Biochemist: The target is the ATP synthase epsilon chain from Candidatus Uhrbacteria: MPKTLQLSVVTPERVVQTQEDVEQVTVTTEMGEVSILPGHMDLVAQLKPGRALIRRKGGEEILALSTGLMSVVEGTLVTILADTADRAEELDQEAIDRAKADATRVMQEKRLVDDEAFARAAAALERELAKERVLKNRPYKDPIKRR

The starting minibinder is: GDDDDDDDEEIVVEAILPAIRALPPGEVTSSTLRLLARAVSFLKDLEAKVLIARLIRRVSPDSDRFRSLMRVYRLSADFSDEEWAAVEDRVERQ

The predicted pose of the binder on its target:
């Protein structure tokens, strides 16, 4: 049985990162939160915008993912395809605010006019809200209760 | 360079194809489909584009869903009229 995972995170345009010696990948799917450990059965799952938690011996890394797709093959190979994948420490609240405002504006303009344009803007808004949640809750803890 | 771009494209294709083939017949969201469409739009390979159309047929429970997803697919990838006609013909005749 494999002892670690190999993780590839890709966008349509390029490979964003490839990591070996990954102990666990946790993502939010359309069916709920899923954790992948070495030896996991083969799986393809649609991802909701949200965080991906990547655990290695040296620590944990958090990515903010858009809508995406994850596949697990042979108990070791995990591939995440997403429109965008941002490292939590690289997120920019000002850019998020602008993207939220723009998506909201398009939704208002296209409501009852162009269903596809409305749906695309709504998906963009959900993506930005997911980034905002990741930015405001790094690492995953309850900051309000901590003081 | 040329080698870096070719390597990335090949890795993306290898990530996409198994996922396309293994997606369960459950509901494929429009967002997932737009993502797949964007991914194959960077490829010059018509066969990969046809595979997405066949995925749409396989995962669609009825004609309304199939037409809806095919519309999203067409809009999300930059098809010429010729490419689209070829994709449509191959998915509908097979």
């Amino acid at each position: 049985m494999p002892k670690t995972l190999q993780l590839s995170v890709v966008t349509p345009e390029r490979v964003v990162q490839t990591q070996e010696d990954v102990e666990q990948v946790t993502v939010t799917t359309e069916m709920g939160e899923v954790s992948i450990l070495p030896g996991h059965m083969d799986l393809v799952a649609q991802l909701k915008p949200g965080r991906a938690l990547i655990r290695r011996k040296g620590g944990e890394e958090i990515l903010a993912l858009s809508t995406g797709l994850m596949s697990v093959v042979e108990g070791t190979l995990v591939t995440i395809l997403a429109d965008t994948a941002d490292r939590a420490e690289e997120l920019d609240q000002e850019a998020i605010d602008r993207a939220k405002a723009d998506a909201t504006r398009v939704m208002q303009e296209k409501r009852l006019v162009d269903d596809e344009a409305f749906a695309r803007a709504a998906a963009a808004l959900e993506r930005e809200l997911a980034k905002e949640r990741v930015l405001k809750n790094r690492p995953y803890k309850d900051p309000i209760k901590r003081r | 360079g040329d080698d870096d771009d070719d390597d990335d494209e090949e890795i993306v294709v290898e990530a996409i194809l198994p996922a396309i083939r293994a997606l369960p017949p459950g509901e494929v969201t429009s967002s997932t489909l737009r993502l797949l469409a964007r991914a194959v739009s960077f490829l010059k390979d018509l066969e990969a584009k046809v595979l997405i159309a066949r995925l749409i047929r396989r995962v669609s429970p009825d004609s309304d869903r199939f037409r809806s997803l095919m519309r999203v697919y067409r809009l999300s990838a930059d098809f010429s009229d010729e490419e689209w006609a070829a994709v449509e013909d191959r998915v509908e005749r097979q």

Structural biologist: All structures and binding effects here are model predictions, so experiments might disagree.

Biochemist: How would you categorise tyrosine in place of the binder's Leu23, with glutamate in place of Leu35?

Structural biologist: Strongly affinity-reducing, by prediction, with no reliable pose. Leu23 touches target Val44, while Leu35, in the binder's second helix, nestles against target Pro12, Gly68, Leu81, Ala82 and Asp83. A carboxylate there may be hard to bury.

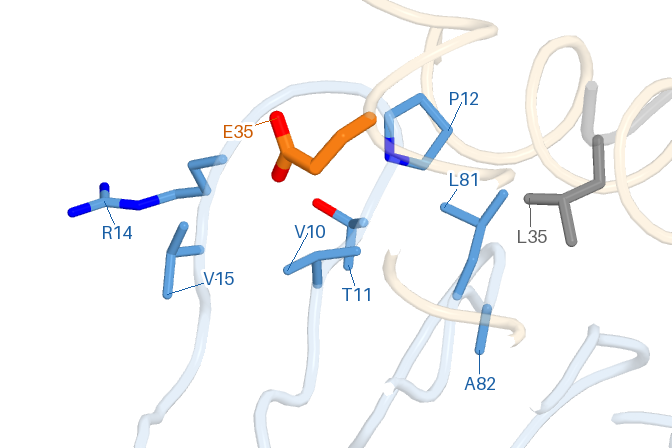
Glutamate replacing Leu35, overlaid on the parent's pose near target Pro12, Leu81 and Ala82, with the old side chain gray, the new orange and the target blue. These views use one predicted model apiece and draw its polar contacts as dashes; the text goes by what most predictions agree on, which may be fewer bonds.

Biochemist: Is the binder stickier with valine in place of Ile11, proline for Ser31, histidine for Leu36 and valine for Ala39?

Structural biologist: No, it is predicted to be far less sticky. Those residues lie by target Val15, Thr67, Leu69 and Pro12, respectively. Proline could disturb the second helix, but the variant's placement is too uncertain to tell.

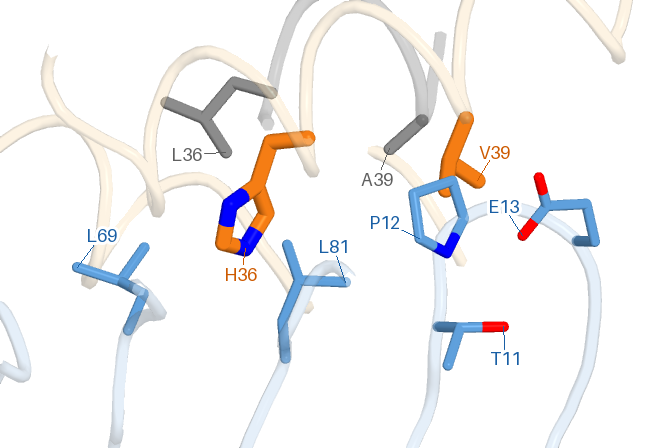
Valine replacing Ala39 and histidine replacing Leu36, overlaid on the parent's pose near target Pro12, Leu69 and Leu81.

Biochemist: Gain, loss or neutral for methionine in place of Asp8 and phenylalanine in place of Pro24?

Structural biologist: A large predicted loss, without a trustworthy pose. Asp8 rests against target Arg14, so its charge may help; Pro24 only grazes target Val44 but may shape its own loop.

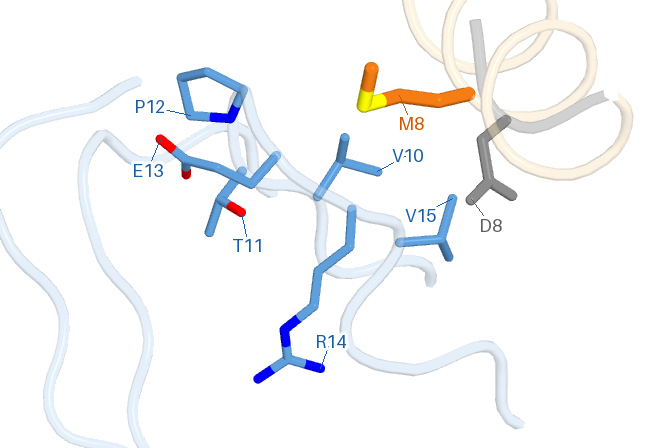
Methionine replacing Asp8, near target Arg14 and Val15.

Biochemist: Does threonine in place of Ser31, with tryptophan in place of Leu36, raise binding?

Structural biologist: It doesn't; predicted binding falls sharply, and the docking is unresolved. Ser31 meets target Thr67, and Leu36 brushes target Leu69 and Leu81. Larger side chains may not fit.

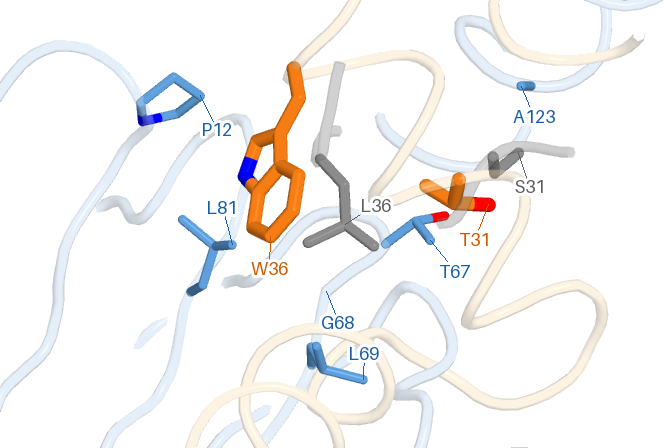
Tryptophan replacing Leu36 and threonine replacing Ser31, overlaid on the parent's pose near target Thr67, Leu69 and Leu81.

Biochemist: With arginine in place of Val12 and valine in place of Leu35, does it bind more or less avidly?

Structural biologist: Much less avidly, the model suggests, with no dependable arrangement. Val12 lies against target Pro12 and Arg14. At 35, valine may be too short to fill leucine's space, though neither replacement is isolated.

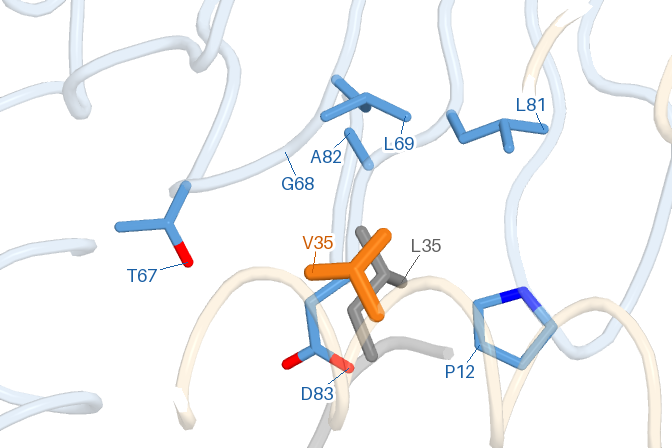
Valine replacing Leu35, near target Pro12, Gly68 and Leu81.

Biochemist: Categorise asparagine in place of Asp8, glutamate for Ala22, glutamine for Glu27 and arginine for Ala39.

Structural biologist: Strongly affinity-reducing in the prediction, with the pose undetermined. Glu27 has a backbone hydrogen bond with target Gln46. Ala22 and Ala39 face target Val44 and Pro12, nonpolar neighbours that may resist charges.

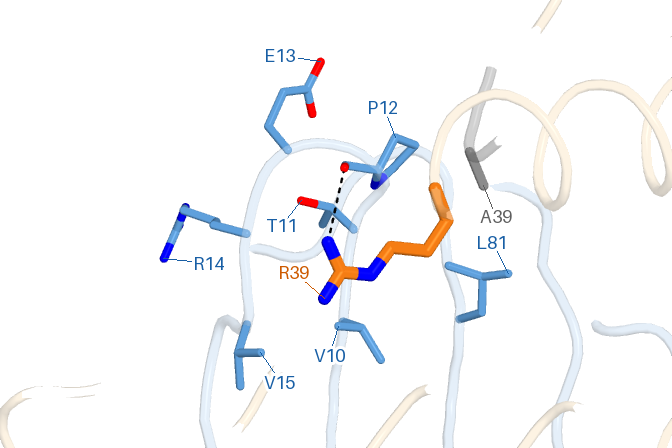
Arginine replacing Ala39, near target Pro12, Glu13 and Leu81.

Biochemist: Is it stickier with alanine in place of Val12, methionine for Leu23, glutamate for Val28 and glutamine for Arg34?

Structural biologist: No, the model expects it to be less sticky and cannot place it securely. Alanine offers target Pro12 and Arg14 less surface, and glutamine cannot keep Arg34's salt bridge to target Glu116. The cause remains open.

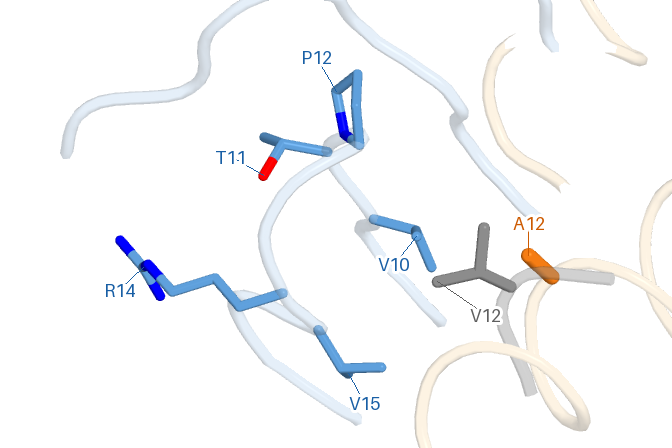
Alanine replacing Val12, near target Pro12 and Arg14.

Biochemist: How would you label leucine in place of Glu27, with tyrosine in place of Leu35?

Structural biologist: A predicted loss, with an unsettled pose. Glu27's bond to target Gln46 involves backbone, so need not depend on glutamate; I suspect tyrosine crowds the site around target Gly68.

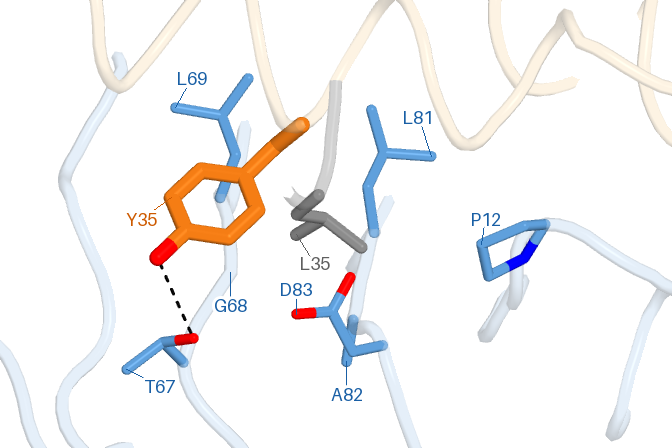
Tyrosine replacing Leu35, near target Pro12, Gly68 and Leu81.

Biochemist: Does binding rise with phenylalanine in place of Ile16, isoleucine for Val28, arginine for Leu35 and aspartate for Arg38?

Structural biologist: It doesn't; computed binding drops steeply, leaving no credible pose. Arg38 forms salt bridges with target Glu13 and Asp83, which would probably repel aspartate. Position 35 also loses its hydrophobic character.

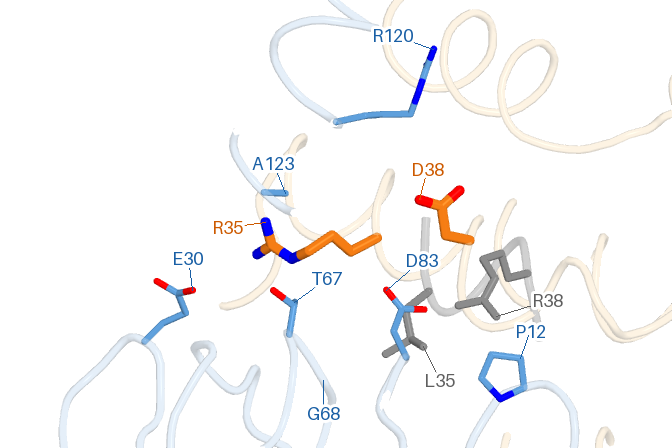
Arginine replacing Leu35 and aspartate replacing Arg38, overlaid on the parent's pose near target Pro12, Gly68 and Asp83.

Biochemist: More or less avid with leucine in place of Ile16 and lysine in place of Arg71?

Structural biologist: Apparently neither; predicted binding is about the same. Ile16 skims target Leu81, whereas leucine settles against it and Thr79, but binder Arg34 loses its salt bridge, perhaps offsetting that. Position 71 makes no lasting contact either way. The starting design remains the parent.

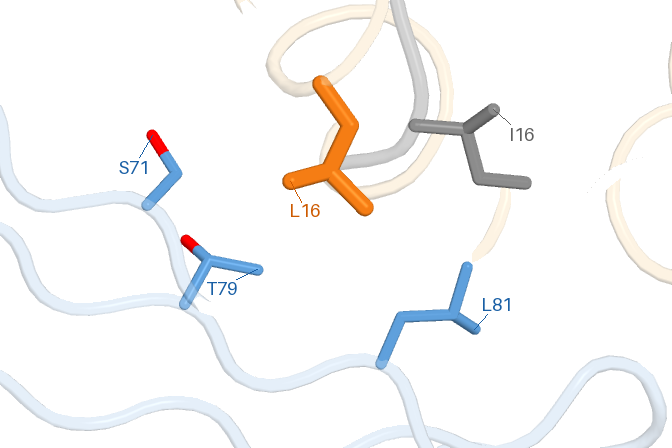
Leucine replacing Ile16, near target Thr79 and Leu81.

Biochemist: Which category fits methionine in place of both Ile11 and Leu23, serine for Glu27 and tyrosine for Leu35?

Structural biologist: Affinity-reducing, as modelled, and the pose is unclear. Contacts with target Val15, Val44 and Gln46 could be affected, but tyrosine at 35 is again a suspect.

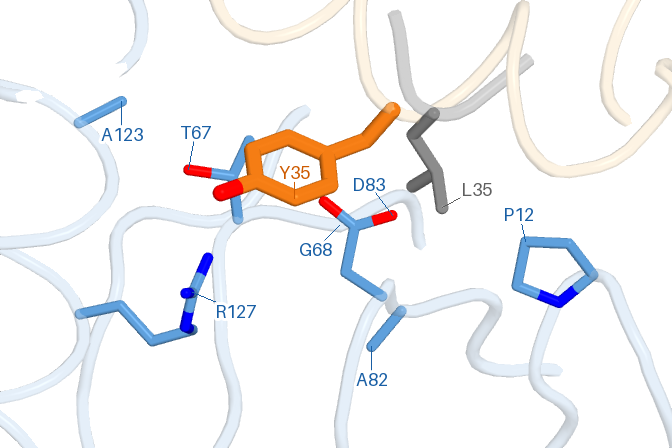
Tyrosine replacing Leu35, overlaid on the parent's pose near target Pro12, Gly68 and Asp83.

Biochemist: Does methionine in place of Leu23, with valine in place of Thr32, make it stickier?

Structural biologist: Yes, it is predicted to be stickier. Position 23 trades target Val44 for Leu69. Valine still touches target Gln46, but gives up threonine's hydrogen bond to it and the Leu69 contact. Flexible methionine and nonpolar valine may suit this greasy patch, though credit cannot be divided. This becomes the parent.

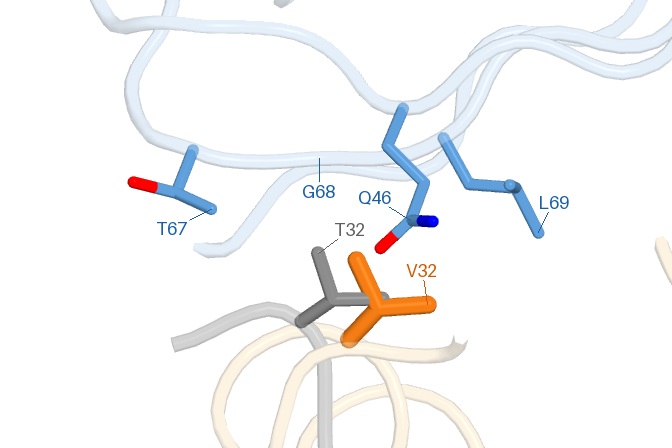
Valine replacing Thr32, near target Gln46 and Leu69.

Biochemist: Gain, loss or neutral for glutamate in place of Ile11, valine for Ala19 and glutamine for Ala39?

Structural biologist: A large predicted gain. Glu11 keeps the contact with target Val15. Val19 presses against target Ser71 and Thr79, where alanine scarcely reaches the surface. Gln39 retains target Pro12, adds Leu81 and hydrogen-bonds to Ala82's backbone, so its length and amide plausibly help.

The pose also shifts: binder Ser31 now bonds to target Gln46, while binder Met23 leaves target Leu69 and binder Glu27 loses its backbone bond. All three replacements join the parent.

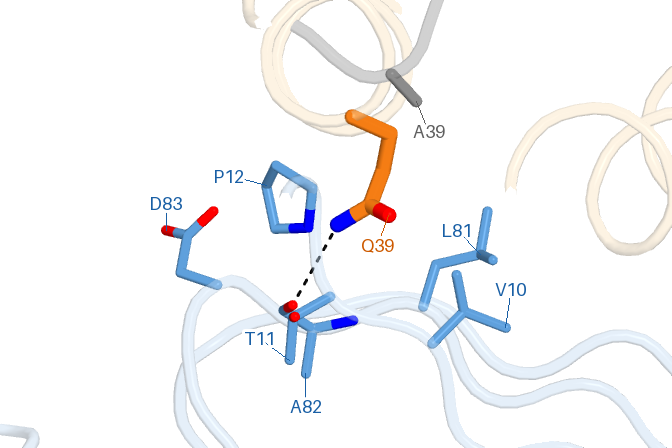
Glutamine replacing Ala39, near target Pro12, Leu81 and Ala82.

Biochemist: Does glutamate in place of both Asp8 and Gln94, with arginine for Val12, raise binding?

Structural biologist: It doesn't; predicted binding is roughly flat. Arg12 gives up valine's contact with target Val10 but bonds to Pro12's backbone and lies along Glu13, Arg14 and Val15. Position 8 loses target Arg14, possibly cancelling a benefit, and 94 stays uninvolved. The parent stands.

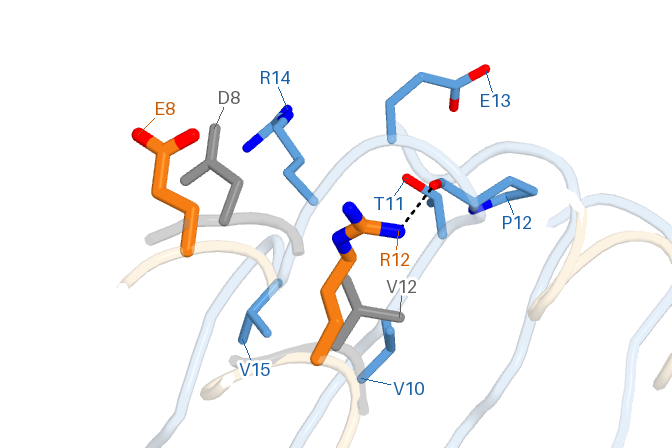
Arginine replacing Val12 and glutamate replacing Asp8, near target Pro12, Glu13 and Arg14.

Biochemist: More or less avid with glutamine in place of Ile16, tyrosine for Leu35, isoleucine for Leu36 and lysine for Arg38?

Structural biologist: Far less avid, by prediction, with no convincing pose. The parent's Leu35 covers target Thr67, Gly68 and Leu69, Leu36 touches target Leu69, and Arg38 pairs with target Asp83. Charge is preserved, so disrupted shape seems a reasonable guess.

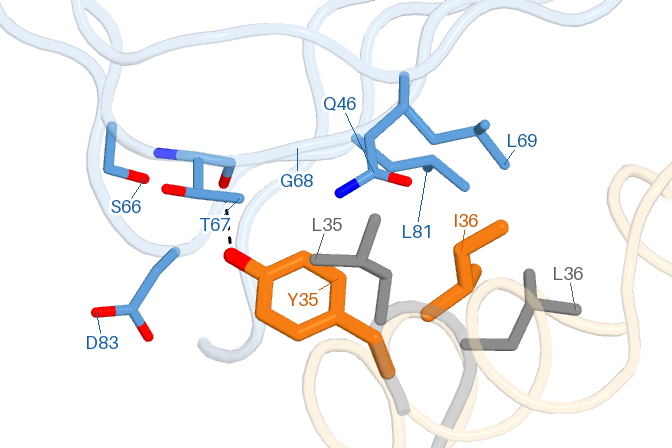
Tyrosine replacing Leu35 and isoleucine replacing Leu36, near target Thr67, Gly68 and Leu69.

Biochemist: Categorise arginine in place of both Val12 and Pro18, glutamine for Glu27 and phenylalanine for Leu75.

Structural biologist: Affinity-enhancing, the model predicts. Arg12 again bonds to target Pro12's backbone, this time keeping Val10. Arg18 exchanges proline's contact with target Leu77 for hydrogen bonds to Ser8 and Thr79. Gln27 goes from touching target Val44 to bonding with its backbone, while Phe75 merely brushes target Glu116. Binder Asp8 also bonds to target Val15's backbone. These polar links may together explain the gain, and all four replacements are kept.

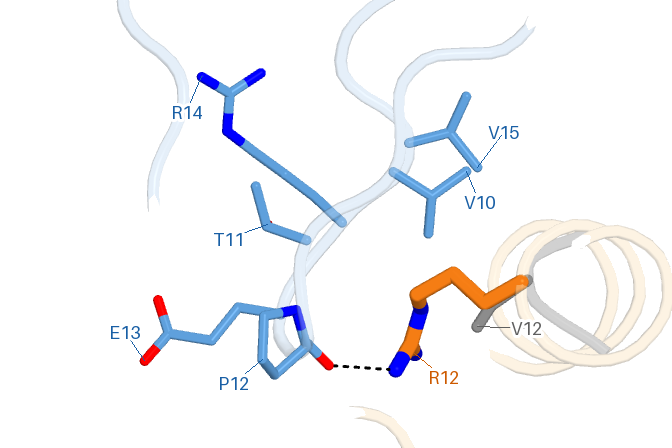
Arginine replacing Val12, near target Val10, Pro12 and Arg14.

Biochemist: Which design is best overall?

Structural biologist: That one, predicted to bind far better than the start, with a confidently modelled interface: GDDDDDDDEEERVEAILRVIRAMPPGQVTSSVLRLLARQVSFLKDLEAKVLIARLIRRVSPDSDRFRSLMRVYRFSADFSDEEWAAVEDRVERQ

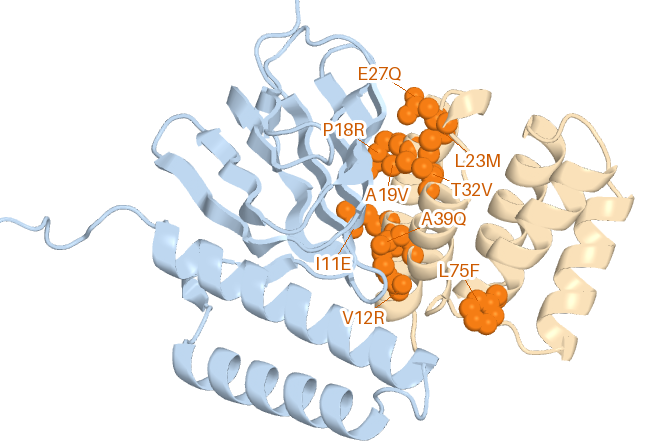
The final complex, target pale blue and binder pale orange, with side chains that differ from the start as orange spheres.

Biochemist: What does this target want from a binder?

Structural biologist: The predictions favor moderately sized nonpolar side chains at binder positions 19, 23, 32, 35 and 36, covering target Val44, Leu69, Leu81 and their neighbours. Around them, they favor hydrogen bonders: Asp8, Arg12, Gln27 and Gln39 for target backbone, and Glu11, Arg18 and Ser31 for target Thr18, Ser8, Thr79 and Gln46. Binder Arg38 supplies a positive partner for target Asp83.

They disfavor replacing Leu35, whether with charged, smaller or aromatic residues, as well as altering Leu36 or reversing the charge at 38. Because replacements come in groups, these preferences remain inferences: methionine at 23 and arginine at 12 each appear in both predicted losses and gains.